Mutating a nanobody against PilT, step by step

The target was the twitching motility protein PilT from Amygdalobacter, possibly a single domain of it: MLKLIVGVKGSGKTSRLVDELNKQANGPERNIICIERGNRLDLLVNPRVRLIDINEYPVHSLEQLLSFIAGLNARDYDITDIFIDSICKVADIKIQEVNIKDFLEQLALLSNQTKTIITGIVTSDVADLDPSLKQYIE

The starting binder was a 117-residue nanobody: DVQLVESGGGVVQPGGSLRLSCVASGYSISNSANGWYRQAPGKEREKVAHILPSGQKLYADSAKGRFTISRDESKNTVYLQMNSLRPEDTAAYYCRAYIIEGDDDYWGQGTLVTVSS

The two are predicted to dock like this:
Amino acid sequence: MLKLIVGVKGSGKTSRLVDELNKQANGPERNIICIERGNRLDLLVNPRVRLIDINEYPVHSLEQLLSFIAGLNARDYDITDIFIDSICKVADIKIQEVNIKDFLEQLALLSNQTKTIITGIVTSDVADLDPSLKQYIE
Amino acid sequence: DVQLVESGGGVVQPGGSLRLSCVASGYSISNSANGWYRQAPGKEREKVAHILPSGQKLYADSAKGRFTISRDESKNTVYLQMNSLRPEDTAAYYCRAYIIEGDDDYWGQGTLVTVSS
């Protein structure tokens, strides 16, 4: 299942993601990954969460991010949750220059195929997003 | 200017105790996440304890039951009480602060802790 946290810069998206991430980390049998660019979330998250700094990997497009996420599940880890703060920062893209809808639909398919809950931040006014994406917004 | 200044390190025998202090200036610690990291010679830096902005305290497995993180907002200071110290606790200890609103990340210069018999 794909879940989106959507809002403009400064609207509290990171706080909402961190609250959800820490809530899930308290559950038994959770194997949680959080993908960010940098190491800024380390003080904010439960030590059980595995943080990935995407700067260590050659991810600079939505296609590369999708392949990276698919590769995580191919490593034989029993990953239950993936959090992304934020999709545009992690993919190193500007939302107005890409087809975010196509990516998010592919990500939702991957989430279903791998049985992994994926929660991602999209920095945008909700009104600027394709209406079909509102089905994913929390 | 934001600064974090650690103190309280030193040499102690196994089983002893130390209290580290991290005095913050230029911001209020009540609006940040705060933590203590350590780096032993030849090893990667690791988090030992932290406080979320909510006030929740979290510890690495190596620190649970022996270390206590706390803060005093009136003194703008974060503490690490270290009890039952072992030789493997020997490291440089660093305080860190993350201020969410500014996406600001700050480190202290470190204080050395040596546990030796």

The site centered on a target loop running from N39 to P47, where charged R40 and D42 sat beside hydrophobic L43 and L44. The nanobody met it with its three binding loops (CDR1, CDR2 and CDR3) and framework residues Y37 and K47. Numbering is sequential along each chain and follows no antibody scheme.

All structures and binding outcomes here were computed, not measured. At each step, a script mutated the best design so far, called the reference.

Step 1 combined L58F in CDR2 with Y98Q in CDR3. The predicted effect on binding was favorable, and the variant became the reference. Binder L58 had rested against target P47, and the larger phenylalanine reached N46 too. Binder Y98 had hydrogen-bonded to target R40, whereas glutamine bonded to the target backbone at N39, D42, L43 and L44. An amide both donates and accepts hydrogen bonds, which plausibly suited this loop. Binder Q56 also gained a bond to target N26, and binder E101 to the backbone of target T14 and S15. Neither mutation could be credited alone.

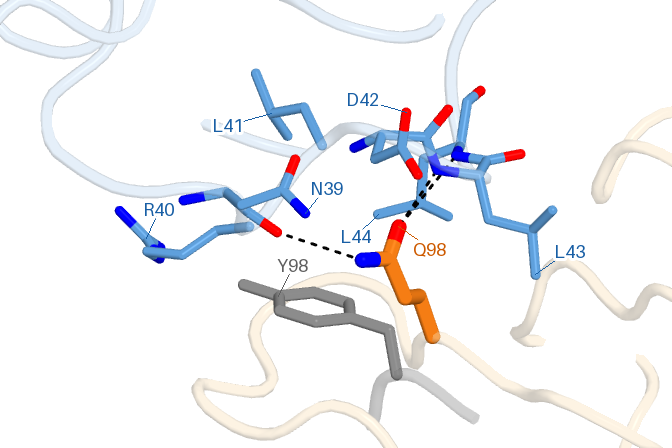
Y98Q beside target residues N39 to L44, with the old side chain in gray, the new one in orange and the target residues in blue. The close-ups each come from a single predicted structure, whose polar contacts are dashed; some don't hold up in repeat predictions, and the text doesn't count them.

Step 2 made G102E in CDR3. Carrying it, the binder was predicted to hold the target more weakly than the reference did, so it was dropped. The glycine had grazed target R40, but glutamate found no lasting partner, despite its complementary charge. Binder Q98 also lost its packing against target D42, while other packing was gained. These contacts did not clearly explain the decline.

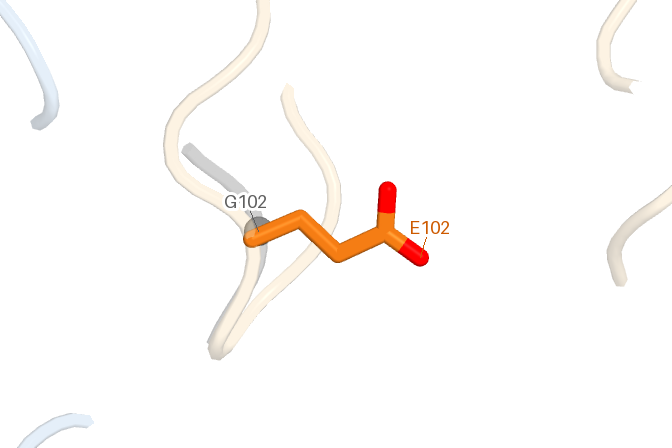
G102E, with no target residue close enough to be drawn.

Step 3 paired S32A in CDR1 with Q98F. Of the two designs, the better predicted binder was the reference. Binder position 32 gave up only a faint contact with target L44. Phenylalanine at 98 still lay against target L43 and L44, but its ring could not make glutamine's hydrogen bonds to the backbone. That seemed the likelier cost, though the mutations were not separated.

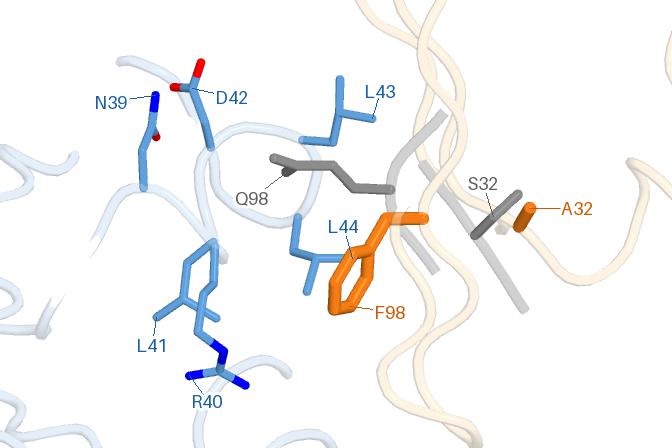
Q98F and S32A beside target residues N39 to L44.

Step 4 introduced L52Y and F58I, both in CDR2. Predicted binding under this pair was severely impaired, and it was discarded. In the reference, binder L52 lay against target L44 and V45, and binder F58 against N46 and P47. The variant could not be placed reliably on the target, so crowding by the tyrosine and loss of the ring at 58 remained only possible explanations.

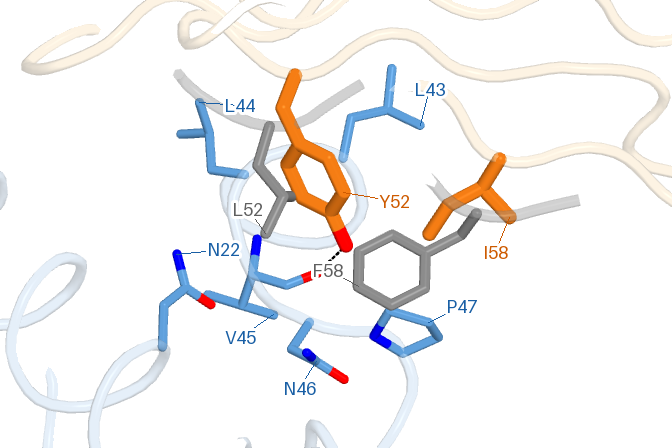
L52Y and F58I with target N22 and L43 to P47.

Step 5 tried F58Y. The bottom line was essentially unchanged predicted binding, so F58 stayed. Tyrosine kept the packing against target N46 and P47 and added a hydrogen bond to N46. Elsewhere, the binder's framework gained bonds to target D42 while binder Q56 and Q98 lost some contact. Either aromatic ring appeared to suit this patch, with no net benefit from the hydroxyl.

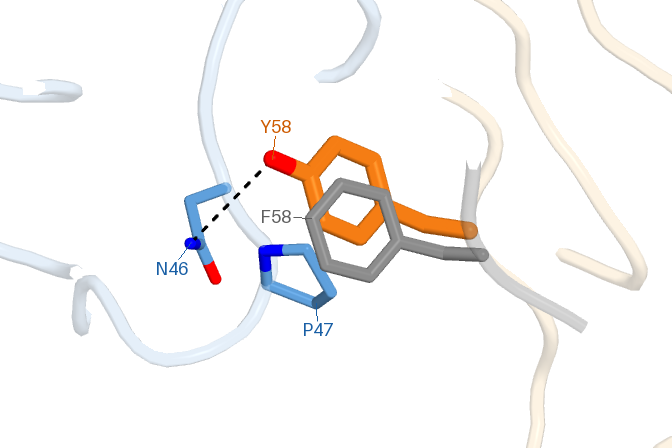
F58Y beside target N46 and P47.

Step 6 made A33G in CDR1. I'd call it a predicted winner for binding, and it entered the reference. Alanine had pressed against target L43 and L44, which glycine only brushed. Meanwhile, binder Y37 and K47 regained hydrogen bonds to target D42, and Y37 settled against L43, although binder Q56, Q98 and E101 gave up some hydrogen bonding. Removing the methyl group may have let the surrounding surface fit the target's leucines more comfortably.

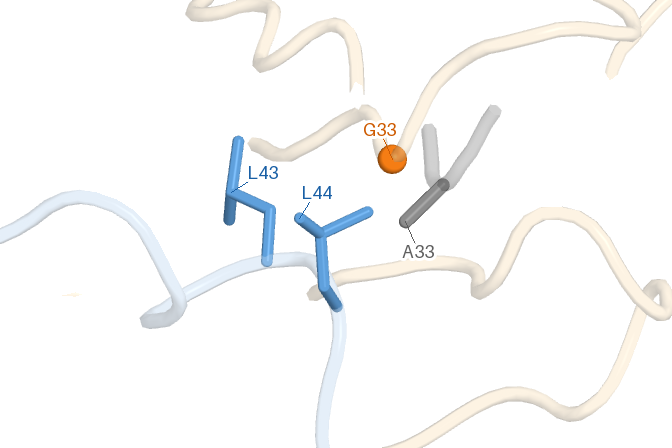
A33G beside target L43 and L44.

Step 7 combined F58T with R96M in CDR3. The predicted effect on binding was strongly unfavorable, and the reference stood. Binder R96 had hydrogen-bonded to target N39 and formed a salt bridge with D42, but uncharged methionine kept only the packing against L43. Threonine at 58 touched target P47 without reaching N46. The binder also shifted on the target, and its framework lost the bonds to D42. Either mutation could have contributed.

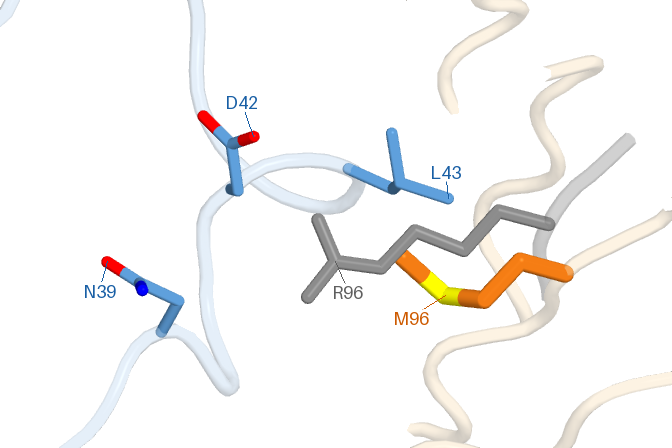
R96M with target N39, D42 and L43.

Step 8 introduced G35R in CDR1. With it, the binder formed a stronger predicted interaction than the reference did, and the mutation was carried forward. Glycine had scarcely reached target L43. Arginine lay against that leucine, formed a salt bridge with target D42 and hydrogen-bonded to the D42 backbone. Its long hydrocarbon stem and positive tip seemed well matched to a leucine beside an aspartate. Binder Y37 and K47 let go of their bonds to D42, while binder H50 gained one to the target L43 backbone and Q56 recovered its bond to target N26.

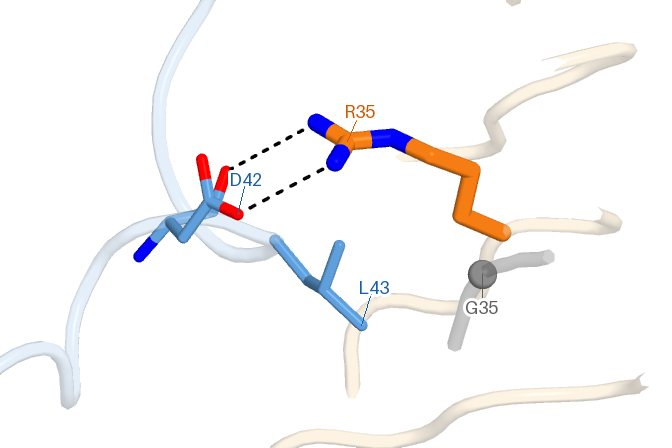
G35R beside target D42 and L43.

Step 9 paired S32A with R96N. Between reference and variant, the reference was by far the better predicted binder. Position 32 skimmed target L44 as either serine or alanine. The shorter, neutral asparagine at 96 still touched target L43 but lost the salt bridge and packing with D42. This suggested that binder R35 could not stand in for R96, although a cost from S32A could not be excluded.

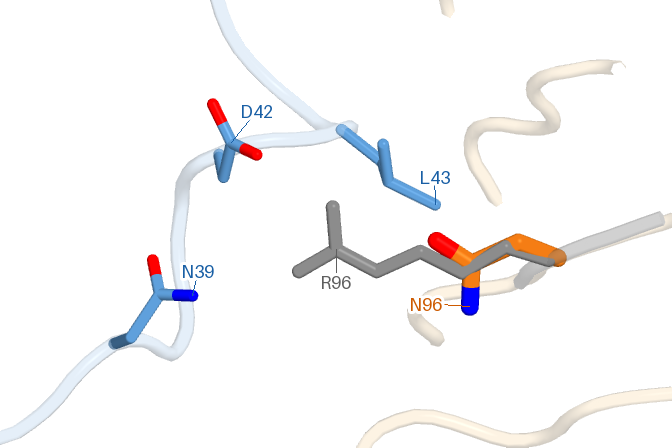
R96N with target N39, D42 and L43.

Step 10 made D103Q in CDR3. Predicted binding under this mutation was preserved, and the reference was kept. The aspartate's salt bridge with target R40 gave way to a glancing contact, while binder E101 picked up packing against target G12. The bridge apparently added little, as can happen when water competes for both charges.

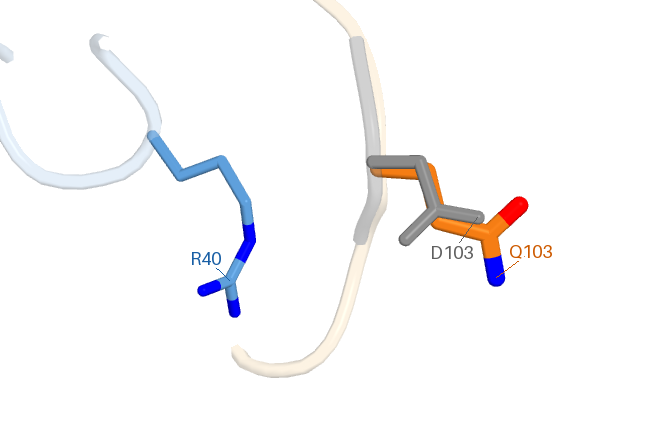
D103Q beside target R40.

Step 11 combined L52F with D103E. The upshot was much poorer predicted binding, and neither was kept. Binder L52 had covered target L44, V45 and N46, whereas phenylalanine sat farther along, on V45, N46 and P47. Glutamate at 103 paired with target K89 instead of R40, and binder Q56 lost its bond to target N26. Since the R40 bridge had just seemed dispensable, the bulkier ring at 52 was the likelier cause, though it was not tested alone.

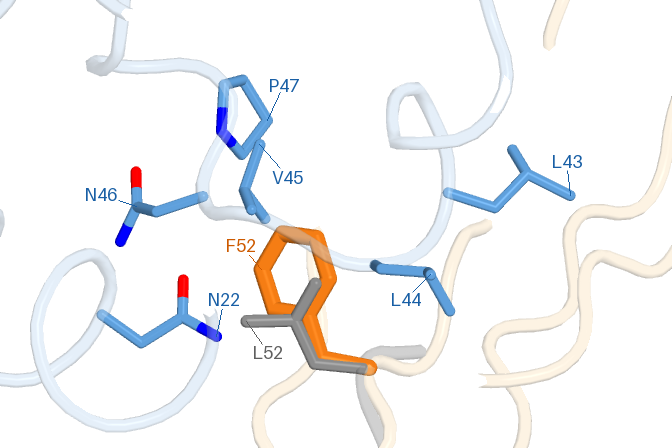
L52F with target N22 and L43 to P47.

Step 12 tried F58V. I'd call this one a loser for predicted binding, and the reference stayed. Valine retained contact with target P47 but fell short of N46, and binder L52 lost its packing against target L44. Together with the tolerated tyrosine, this suggested that position 58 benefited from a ring broad enough to span N46 and P47.

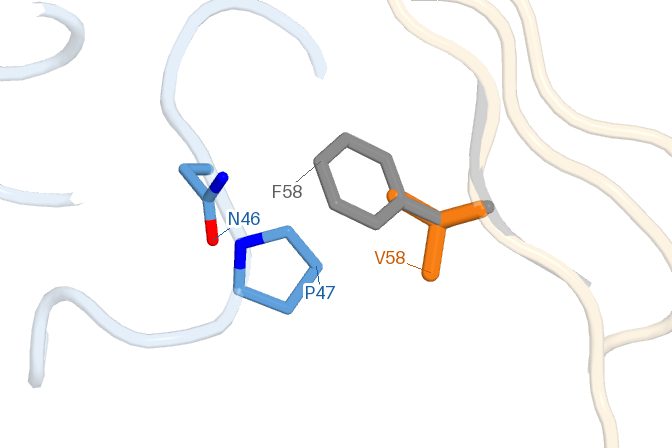
F58V beside target N46 and P47.

Step 13 made D103L. Its predicted effect on binding was negligible, so D103 remained. Leucine made only marginal contact with target R40, where aspartate had formed a salt bridge. A polar and a hydrophobic replacement had now both been tolerated, strengthening the inference that this charge pair mattered little.

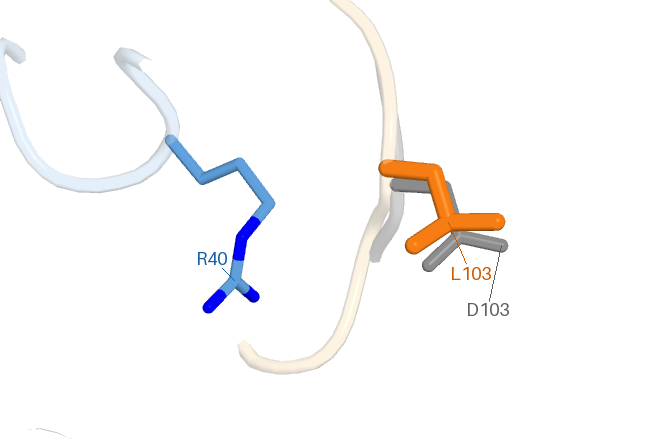
D103L beside target R40.

Step 14 joined G33W in CDR1 with P53V in CDR2. Carrying both, the binder was predicted to interact far more weakly than the reference, and they were dropped. Binder G33 had lain just off target L43 and L44, while binder P53 rested on L44. No dependable arrangement emerged for the variant. Tryptophan may have been too large for a spot where removing a methyl group had helped, but losing the proline could also have reshaped CDR2.

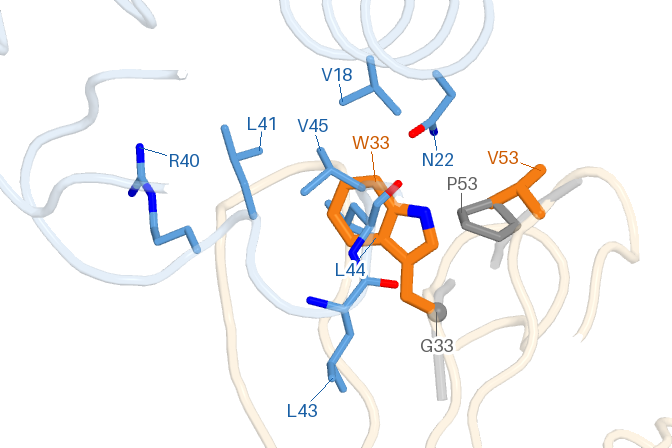
G33W and P53V laid onto the earlier design's pose, with target residues including R40, L43, L44 and V45.

Step 15 tried G33R alone. Of the two designs, the reference was predicted to bind far better. Glycine had only brushed target L43 and L44, and with arginine there was no trustworthy complex to inspect. A long, charged side chain probably could not fit against those leucines. The glycine's sparse contacts evidently did not mean there was room to fill.

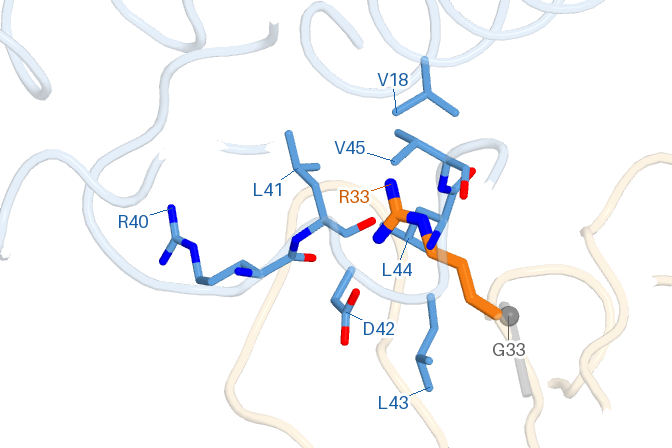
G33R laid onto the earlier design's pose, with target V18 and R40 to V45.

Step 16 repeated G102E, now on a reference containing G33 and R35. Binding under the mutation was predicted to be about the same, and it was not adopted. Glutamate, like glycine, only grazed target R40, and binder E101 gained packing against target G12. The difference from step 2 suggested that the mutation's cost depended on the surrounding design, though it formed a salt bridge in neither setting.

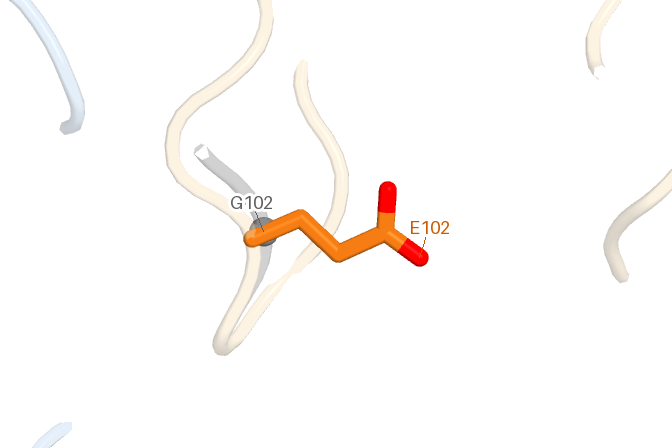
G102E, with no target residue near enough to appear.

Step 17 combined R35F with D103Q. The bottom line was far poorer predicted binding, and the reference held. Binder R35 had engaged target D42 and L43, and binder D103 had paired with R40, but the variant had no reliable placement. Because D103Q alone had been neutral on this same reference, R35F was the probable cause. Phenylalanine offered bulk without the charge or hydrogen bonds that suited D42.

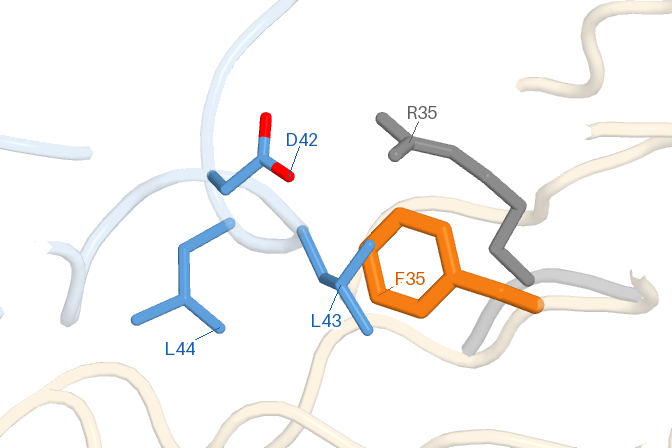
R35F laid onto the earlier design's pose, with target D42, L43 and L44.

The best design overall was the one from step 8, carrying A33G, G35R, L58F and Y98Q. It had a confidently modelled interface and was predicted to bind far better than the starting nanobody.

Its sequence was: DVQLVESGGGVVQPGGSLRLSCVASGYSISNSGNRWYRQAPGKEREKVAHILPSGQKFYADSAKGRFTISRDESKNTVYLQMNSLRPEDTAAYYCRAQIIEGDDDYWGQGTLVTVSS

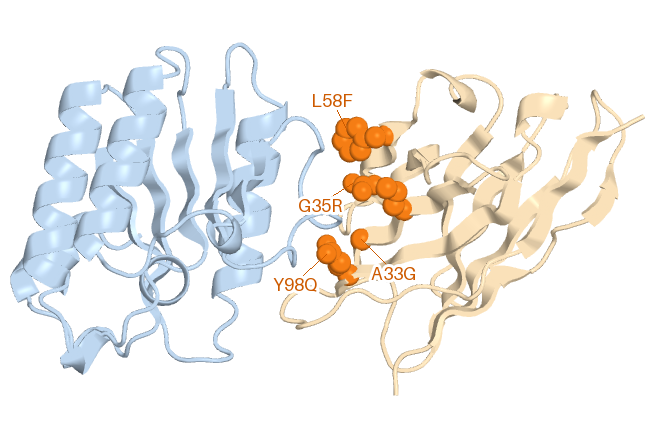
The whole final complex, with the target in pale blue, the binder in pale orange and the side chains that differ from the start as orange spheres.

Against this target, the predictions favored a binder that engaged the charge, backbone and hydrophobic surface of the N39 to P47 loop together. That meant arginines at binder positions 35 and 96 to pair with target D42, glutamine at 98 to hydrogen-bond to the loop's backbone, and phenylalanine or tyrosine at 58 across target N46 and P47. Glycine was preferred at binder position 33, facing target L43 and L44, with binder H50, L52 and P53 packed around those leucines. The evidence for positions 52, 96 and 98 came only from paired mutations and was therefore less direct.

The predictions argued against bulk at binder position 33, small branched side chains at 58, probably aromatic rings at 52, and replacements that removed the polar contacts at 35, 96 or 98. Glutamate at 102 brought no benefit, and position 103 tolerated glutamine or leucine, so pairing a charge with target R40 appeared to matter much less than pairing with D42.